# Editing an antibody Fv against a plasmid maintenance system killer protein

The target was the plasmid maintenance system killer protein from Eubacteriales: MTIIYDSTHMKKLCKDKKYALKAMDLIVYKKLSAIINFIENADSLLDIKNYPSFHFHDLDDEYKDQWAIYVGRTGYRIHIIPQDSNNKLIKKGDVTPYIKNIKIILIKEVSNHYDKQC

The starting Fv (chains H: and L:, each numbered sequentially) was: VH: QVQLVQSGAEVKKPGASVKVSCKASGYTLTDYYINWVRQAPGQGLEWMGWIDPNDGITNYAQKVQGRVTMTADTSTSTAYMDLRSLRSDDTAVYYCARHDFDREYGPNIGMAVWGQGTTVTVSS VL: DIVMTQTPLSLSVTPGQPASISCKSSQSLENVVGLDELYWYLQKPGQPPQLLIYEASFRASGVPDRFSGSGSGTDFTLKISRVEAEDVGIYYCMQSLQPPYTFGQGTKVEIK

Predicted complex (target, then binder):
């Protein structure tokens, strides 16, 4: 799949070890990096939903139309927004019928359970 | 207080269909996946598939692919498993099971809450 | 599909003695973040299965500490430090690394 990052900051958190270690410990970074690699090698968003340890699910309220991927046993979550082939953000109701065909995601934030955004 | 209560035993002939219900109480059905697992007499456990009641997306075991439909009715807090074109080797106890996750740190806890089971007998 | 193989298939134990059950998978159960997606269930006579151990080594809520899980990758063990009469039943290992989820054949534990 193709990953688009919402900011240079977000891209560095996911891809630059030295930068990421200012905001998270090494164990969290290694797990985050492994999940990013999994997503890059996945065929579609369905592969993410089928991977049980991700606990892939939609969010509500201030995170409407965002989805979470759990970073196992860290309290961290990756918030994503699926995109279509024209880089248009996909609303929650449009994800389900097309989940096998969604090849692009936007990484919106990486945050822990305690509401602290990295 | 968290419970899954299944429909009663069924006796069917080969070629018929069966629809087993699984009523959830004590929690919000759409928060967790429901697995379906069956057990033939004197045999081990066989996973049939899961449904996410939140969006209706399913994953079926290949052995039952094409014969099974799993659904969820959020208004009645009930999941269903419909198995068609029944054969004698579909004789089993059918279980629904809620798939639990640690919502704080994200461990995959697995099938922590089970229904009581529904016996389906397929005989001519 | 991931094949799960349990040994022994039957175990007869004197009350108060330890028991050990082996489960081997046809491939590593380690997920992308380093957690083993291996589960242990007990099915007591006439009951649905009940979860004992999740992610190889963590006890489910309400499970006595005489139950412990260990192992990683492809080799896993369930230990009962002191078998009690209520521990009689069939023990299953299961993987949920990826669908289809698969169970071992079961190990019947009896009191002699």
């Amino acid at each position: 799949m193709t990953i688009i990052y919402d900011s240079t900051h977000m891209k560095k958190l996911c891809k630059d070890k030295k930068y990421a270690l200012k905001a998270m410990d090494l164990i969290v970074y290694k797990k985050l990096s492994a999940i990013i690699n999994f997503i890059e090698n996945a065929d579609s968003l369905l592969d993410i939903k089928n991977y049980p340890s991700f606990h892939f699910h939609d969010l509500d309220d201030e995170y409407k139309d965002q989805w979470a991927i759990y970073v196992g046993r860290t309290g961290y979550r990756i918030h994503i927004i699926p995109q279509d082939s024209n880089n248009k953000l996909i609303k929650k109701g449009d994800v389900t019928p097309y989940i096998k065909n969604i090849k692009i995601i936007l990484i919106k934030e990486v945050s822990n359970h305690y509401d602290k955004q990295c | 207080q968290v419970q899954l209560v299944q429909s009663g035993a069924e006796v069917k002939k080969p070629g018929a269909s069966v629809k087993v219900s699984c009523k959830a109480s004590g929690y919000t059905l759409t928060d967790y996946y429901i697995n379906w697992v069956r057990q033939a007499p004197g045999q081990g456990l066989e996973w049939m598939g899961w449904i996410d009641p939140n969006d209706g997306i399913t994953n079926y075991a290949q052995k039952v692919q094409g014969r099974v439909t799993m659904t969820a009715d959020t208004s009645t807090s009930t999941a269903y498993m419909d198995l068609r074109s029944l054969r004698s080797d579909d004789t089993a106890v059918y279980y629904c099971a809620r798939h639990d996750f640690d919502r704080e740190y994200g461990p995959n806890i697995g099938m922590a809450v089970w229904g009581q089971g529904t016996t389906v007998t397929v005989s001519s | 599909d991931i094949v799960m193989t349990q040994t022994p298939l039957s175990l007869s134990v004197t009350p108060g003695q330890p028991a050990s059950i082996s489960c081997k998978s046809s491939q590593s159960l380690e997920n992308v973040v380093g957690l083993d997606e291996l589960y242990w269930y007990l099915q007591k006579p006439g009951q649905p299965p009940q979860l004992l151990i999740y992610e190889a080594s963590f006890r489910a809520s309400g499970v006595p500490d005489r139950f412990s899980g260990s192992g990683s990758g492809t080799d896993f063990t369930l230990k009962i430090s002191r078998v009690e009469a209520e521990d009689v039943g069939i023990y299953y290992c299961m993987q949920s690394l990826q669908p289809p989820y698969t169970f071992g054949q079961g190990t019947k534990v009896e009191i002699k």

All structures were computer models, and every effect on binding was predicted from them rather than measured.

Round 1. H:Asp55→Glu was predicted to impair binding severely. The aspartate had formed a salt bridge with target Lys49 and rested against Thr96. The longer glutamate lost both contacts, reaching target Trp67 and bringing its negative charge near target Asp58. Trading attraction for repulsion probably explained the loss.

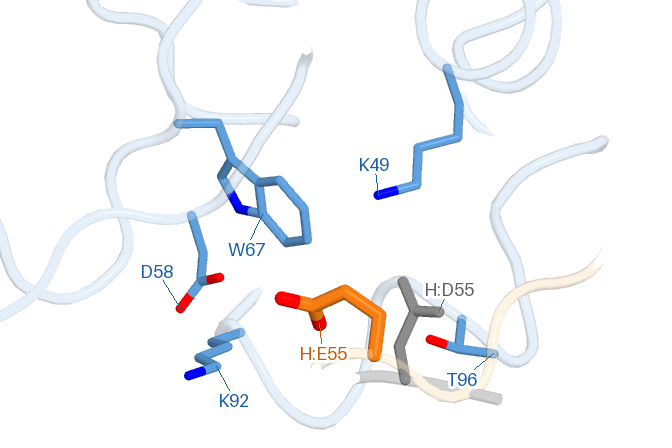
H:Asp55→Glu is shown with target Lys49, Asp58, Trp67 and Thr96, with the old side chain gray, the new one orange and target residues blue. Throughout, dashed lines are the polar contacts of just the one model drawn; the text goes by what most predictions agree on, which may be fewer bonds.

Round 2. H:Gly106→Leu brought a large predicted loss. Glycine had only grazed target Ser53 and Tyr70. Leucine pressed against target His55 and Tyr70, but the backbone hydrogen bond from H:Arg103 to Tyr70 disappeared. The added bulk may have distorted CDR-H3.

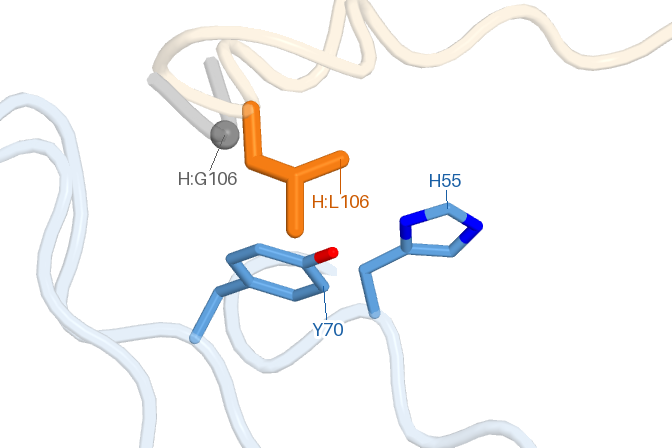
H:Gly106→Leu is shown beside target His55 and Tyr70.

Round 3. L:Glu55→Met was far inferior by the score. This CDR-L2 glutamate had paired with the positive charge of target Arg73, whereas neutral methionine found no lasting contact. Backbone hydrogen bonds from H:Arg103 to target Tyr70 and from H:Tyr105 to Arg73 also vanished, suggesting that the salt bridge helped organize its surroundings.

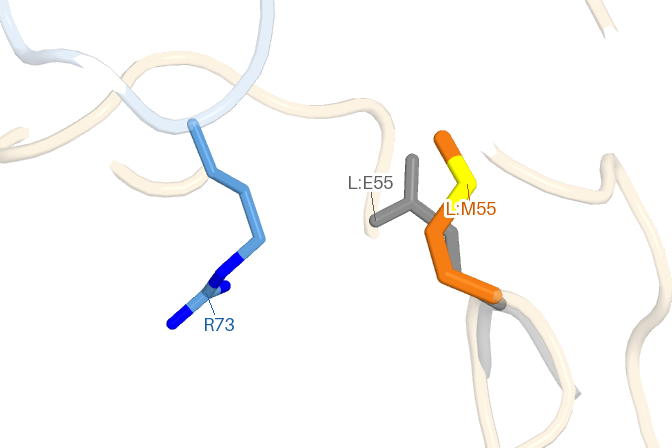
L:Glu55→Met appears with target Arg73.

Round 4. H:Pro107→Ser was predicted to improve binding, and this design became the incumbent. Proline had simply leaned on target Arg73, while serine hydrogen-bonded to it. Nearby, H:Tyr105 gained a backbone hydrogen bond with target Thr74. Replacing the rigid ring with a small polar group may have let CDR-H3 fit this target loop more closely.

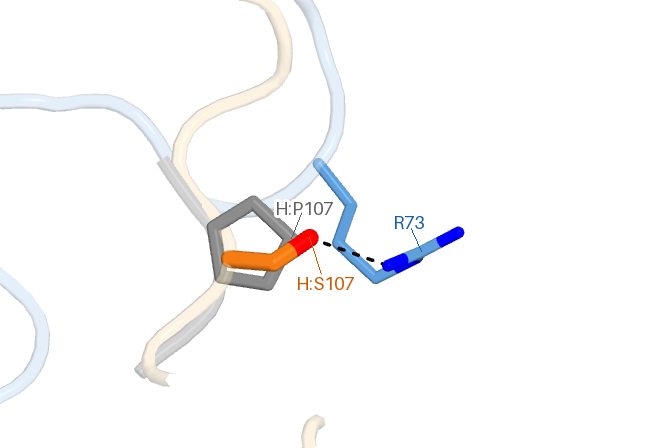
H:Pro107→Ser is drawn beside target Arg73.

Round 5. L:Asn31→Asp + L:Phe58→Thr left predicted binding about the same and was not kept. Like asparagine, aspartate lay against target Tyr51 and hydrogen-bonded to Ser53. In CDR-L2, threonine replaced ring packing against target Arg73 with a hydrogen bond. New CDR-H3 contacts with target His113 brought no net advantage.

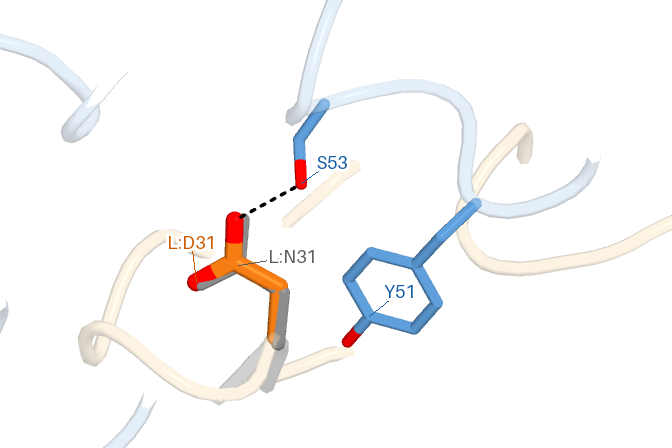
L:Asn31→Asp appears with target Tyr51 and Ser53.

Round 6. L:Asn31→Met was predicted to diminish binding sharply. Methionine touched target Tyr51 and Phe54 but gave up the hydrogen bond to Ser53. Its CDR-L1 neighbor L:Val32 also lost its hold on target Phe38 and Tyr51. The short polar side chain had probably helped seat the loop on this aromatic patch.

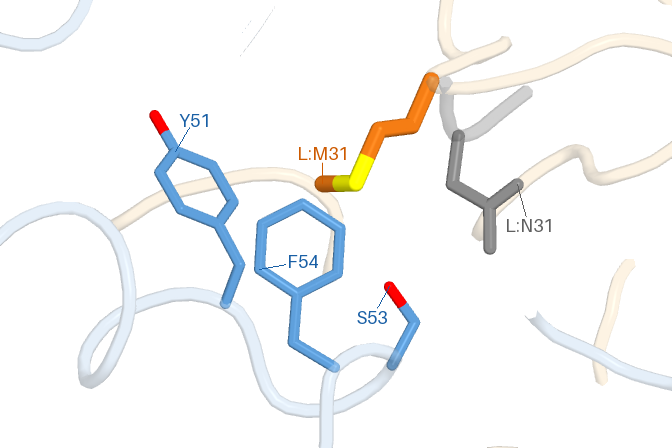
L:Asn31→Met is shown with target Tyr51, Ser53 and Phe54.

Round 7. L:Ser96→Met produced a predicted gain and was carried forward. Both side chains at this CDR-L3 position only brushed target Pro52, and H:Arg103 lost its backbone hydrogen bond to target Tyr70. The contacts did not explain the gain.

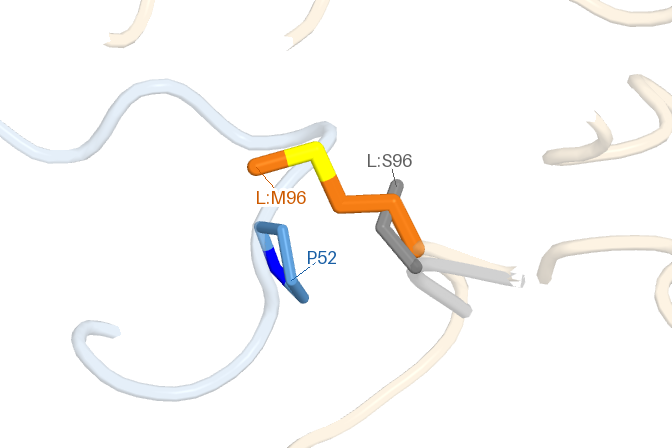
L:Ser96→Met is drawn near target Pro52.

Round 8. H:Asp52→Glu + H:Phe101→Val was inferior to the incumbent by the score. Glutamate preserved the salt bridge to target Lys49 but approached the like charge of Asp58, echoing round 1. Phenylalanine had spanned target Ser53, His55 and Tyr70, whereas the smaller valine reached only His55. Either edit could have caused the loss.

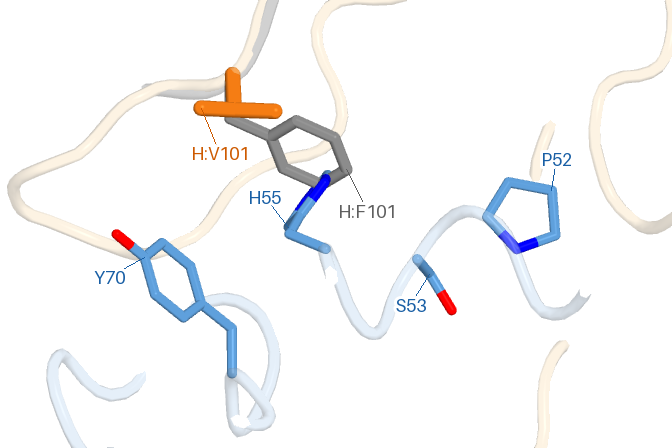
H:Phe101→Val appears with target Pro52, Ser53, His55 and Tyr70.

Round 9. L:Leu35→Phe made little predicted difference, so the incumbent stayed. The larger CDR-L1 side chain retained leucine's contacts with target Gly72 and Arg73 and added Lys31. Changes elsewhere may have cancelled out: L:Glu55 regained a salt bridge to Arg73 that had lapsed in the incumbent, while H:Ser107 and L:Asn31 lost hydrogen bonds.

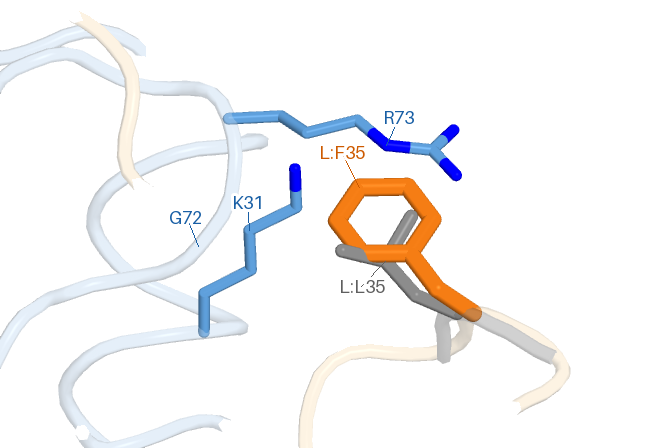
L:Leu35→Phe is shown beside target Lys31, Gly72 and Arg73.

Round 10. With L:Tyr101→Lys came a large predicted loss. The CDR-L3 tyrosine had rested on target Pro52, but lysine made no stable contact, and H:Phe101 slipped off target Ser53. Aromatic faces pack well against proline, and a flexible, charged chain was probably a poor substitute.

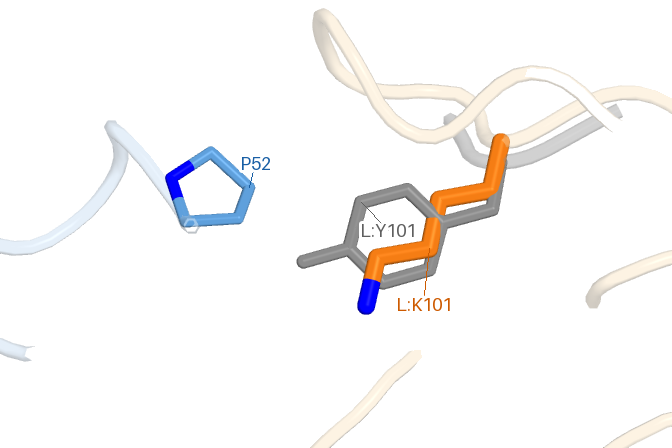
L:Tyr101→Lys appears with target Pro52.

Round 11. H:Ile57→Leu scored about level with the incumbent and was set aside. Leucine retained contact with target Lys49 and Thr96 but not Ile99, while H:Asp55 gained a hydrogen bond to Thr96. This CDR-H2 site seemed to tolerate either hydrophobic shape.

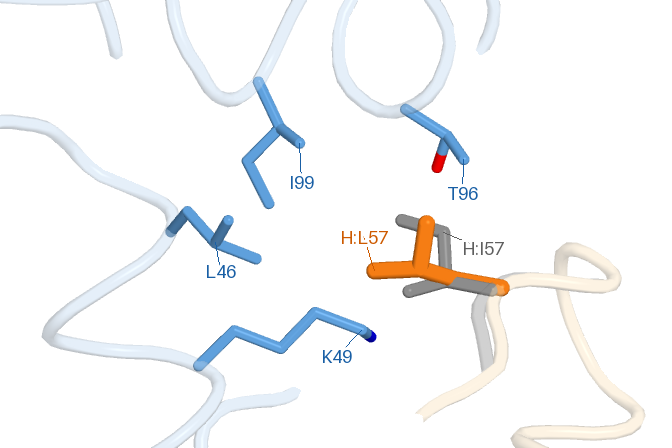
H:Ile57→Leu is drawn with target Lys49, Thr96 and Ile99.

Round 12. H:Arg103→Glu + L:Phe58→Tyr was predicted to boost binding, and both edits entered the incumbent. By this stage, the CDR-H3 arginine had no persistent target contact. Glutamate hydrogen-bonded to target Tyr70 and engaged Arg77 through a salt bridge and a backbone hydrogen bond. Tyrosine preserved the ring packing against target Arg73 and added a hydrogen bond to it. Both suited these positively charged partners, but neither was tested alone.

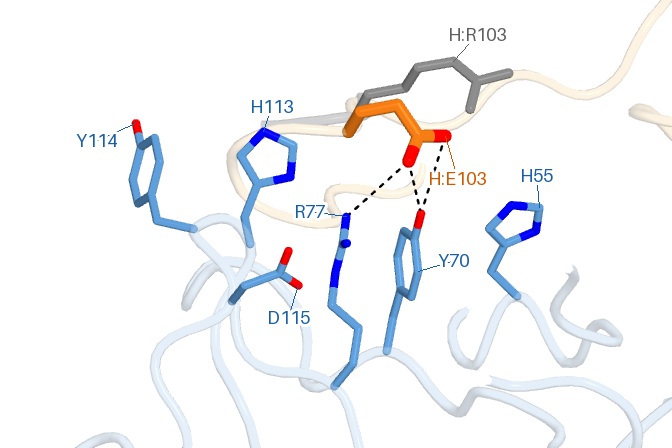
H:Arg103→Glu is shown among target His55, Tyr70, Arg77 and His113.

Round 13. L:Asn31→Met + L:Pro99→Thr was predicted to impair binding. Methionine again forfeited the hydrogen bond to target Ser53, despite lying against Tyr51, Ser53 and Phe54. In CDR-L3, threonine lost proline's contact with target Pro52. The salt bridge from H:Glu103 to target Arg77 also broke, leaving several possible causes.

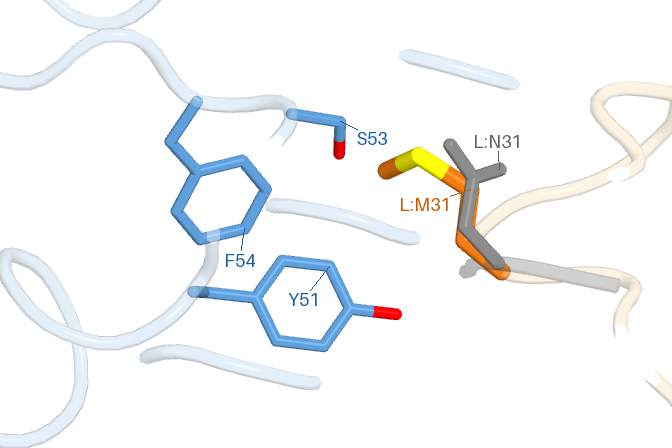
L:Asn31→Met appears beside target Tyr51, Ser53 and Phe54.

Round 14. H:Asn54→Arg was roughly neutral by the score and was not adopted. Asparagine's hydrogen bond to target Asp58 gave way to salt bridges with Asp58 and Asp60. However, the arginine also came near target Lys92, whose positive charge may have offset the attraction.

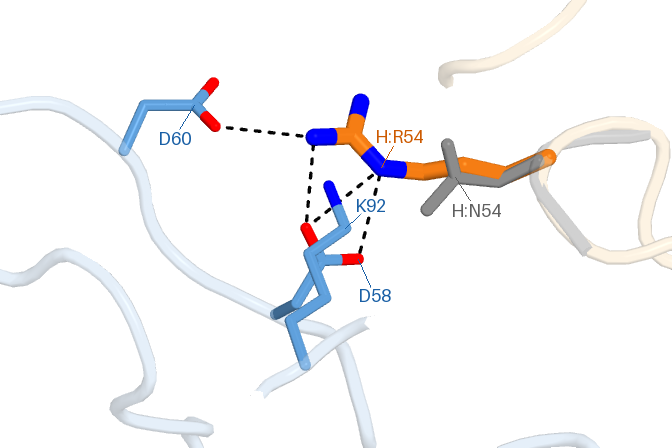
H:Asn54→Arg is drawn with target Asp58, Asp60 and Lys92.

Round 15. After H:Tyr33→Gln, predicted binding was essentially unchanged, and the incumbent stood. The CDR-H1 tyrosine had hydrogen-bonded to target Lys49, which glutamine scarcely reached. New packing by H:Trp50 and H:Asp52 against that lysine may have compensated.

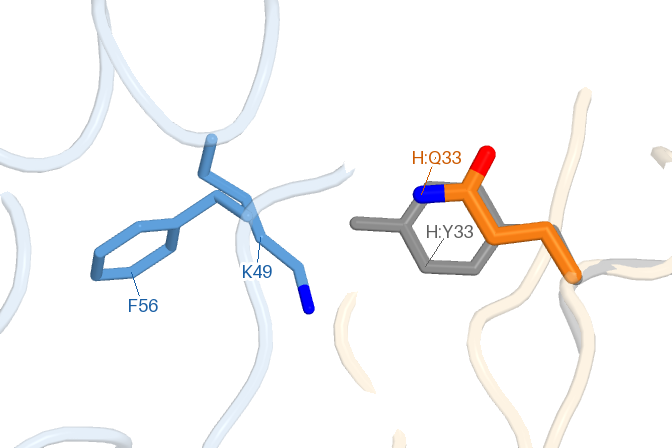
H:Tyr33→Gln appears with target Lys49 and Phe56.

Round 16. H:Asp102→Met + L:Asn31→Val was predicted to diminish binding greatly. At the CDR-H3 position, both aspartate and methionine merely skimmed target Tyr70. Valine touched target Tyr51 and Ser53 but lacked asparagine's hydrogen bond. That matched the pattern of rounds 6 and 13, although the heavy-chain edit could also have contributed, and H:Tyr105 lost a backbone hydrogen bond with target Gly75.

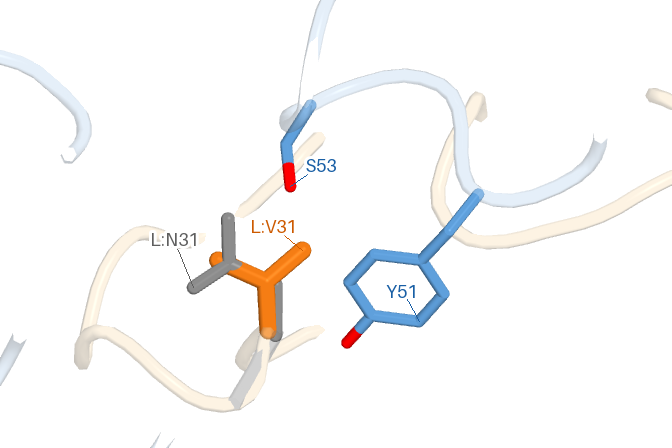
L:Asn31→Val is shown with target Tyr51 and Ser53.

The best design overall came from round 12 and carried H:Arg103→Glu + H:Pro107→Ser + L:Phe58→Tyr + L:Ser96→Met. It was far superior to the start by the score, and its interface was modelled with confidence.

Its sequence was: VH: QVQLVQSGAEVKKPGASVKVSCKASGYTLTDYYINWVRQAPGQGLEWMGWIDPNDGITNYAQKVQGRVTMTADTSTSTAYMDLRSLRSDDTAVYYCARHDFDEEYGSNIGMAVWGQGTTVTVSS VL: DIVMTQTPLSLSVTPGQPASISCKSSQSLENVVGLDELYWYLQKPGQPPQLLIYEASYRASGVPDRFSGSGSGTDFTLKISRVEAEDVGIYYCMQMLQPPYTFGQGTKVEIK

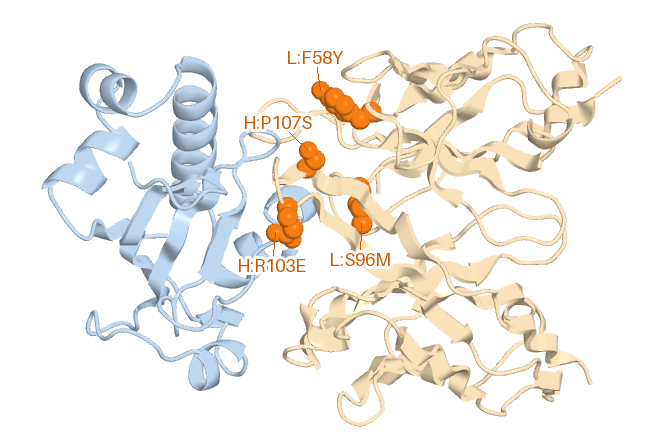
The final complex is shown with the target pale blue, the binder pale orange and side chains that differ from the start as orange spheres.

The predictions favored a binder that surrounded target Arg73 with complementary chemistry: an acid at L:Glu55, a small hydrogen-bonding residue at H:Ser107 and backbone pairing through H:Tyr105. They also favored, as a pair, the ring and hydroxyl of L:Tyr58 beside that arginine and the acid of H:Glu103 facing target Arg77. Around target Lys49, they preferred short acids, clearly at H:Asp55 and possibly at H:Asp52, while accepting isoleucine or leucine at H:57.

On the target stretch from Tyr51 to His55, the models favored a short polar residue at L:Asn31 to bond with Ser53, hydrophobic L:Val32 beside it, and aromatic rings at L:Tyr101 and perhaps H:Phe101. L:Met96 was preferred for no evident interface reason.

The predictions argued against extending acids toward target Asp58, adding bulk at H:Gly106, removing the charge of L:Glu55 or the ring of L:Tyr101, and making L:Asn31 hydrophobic. Extra packing generally brought no predicted gain when it cost an established hydrogen bond or salt bridge.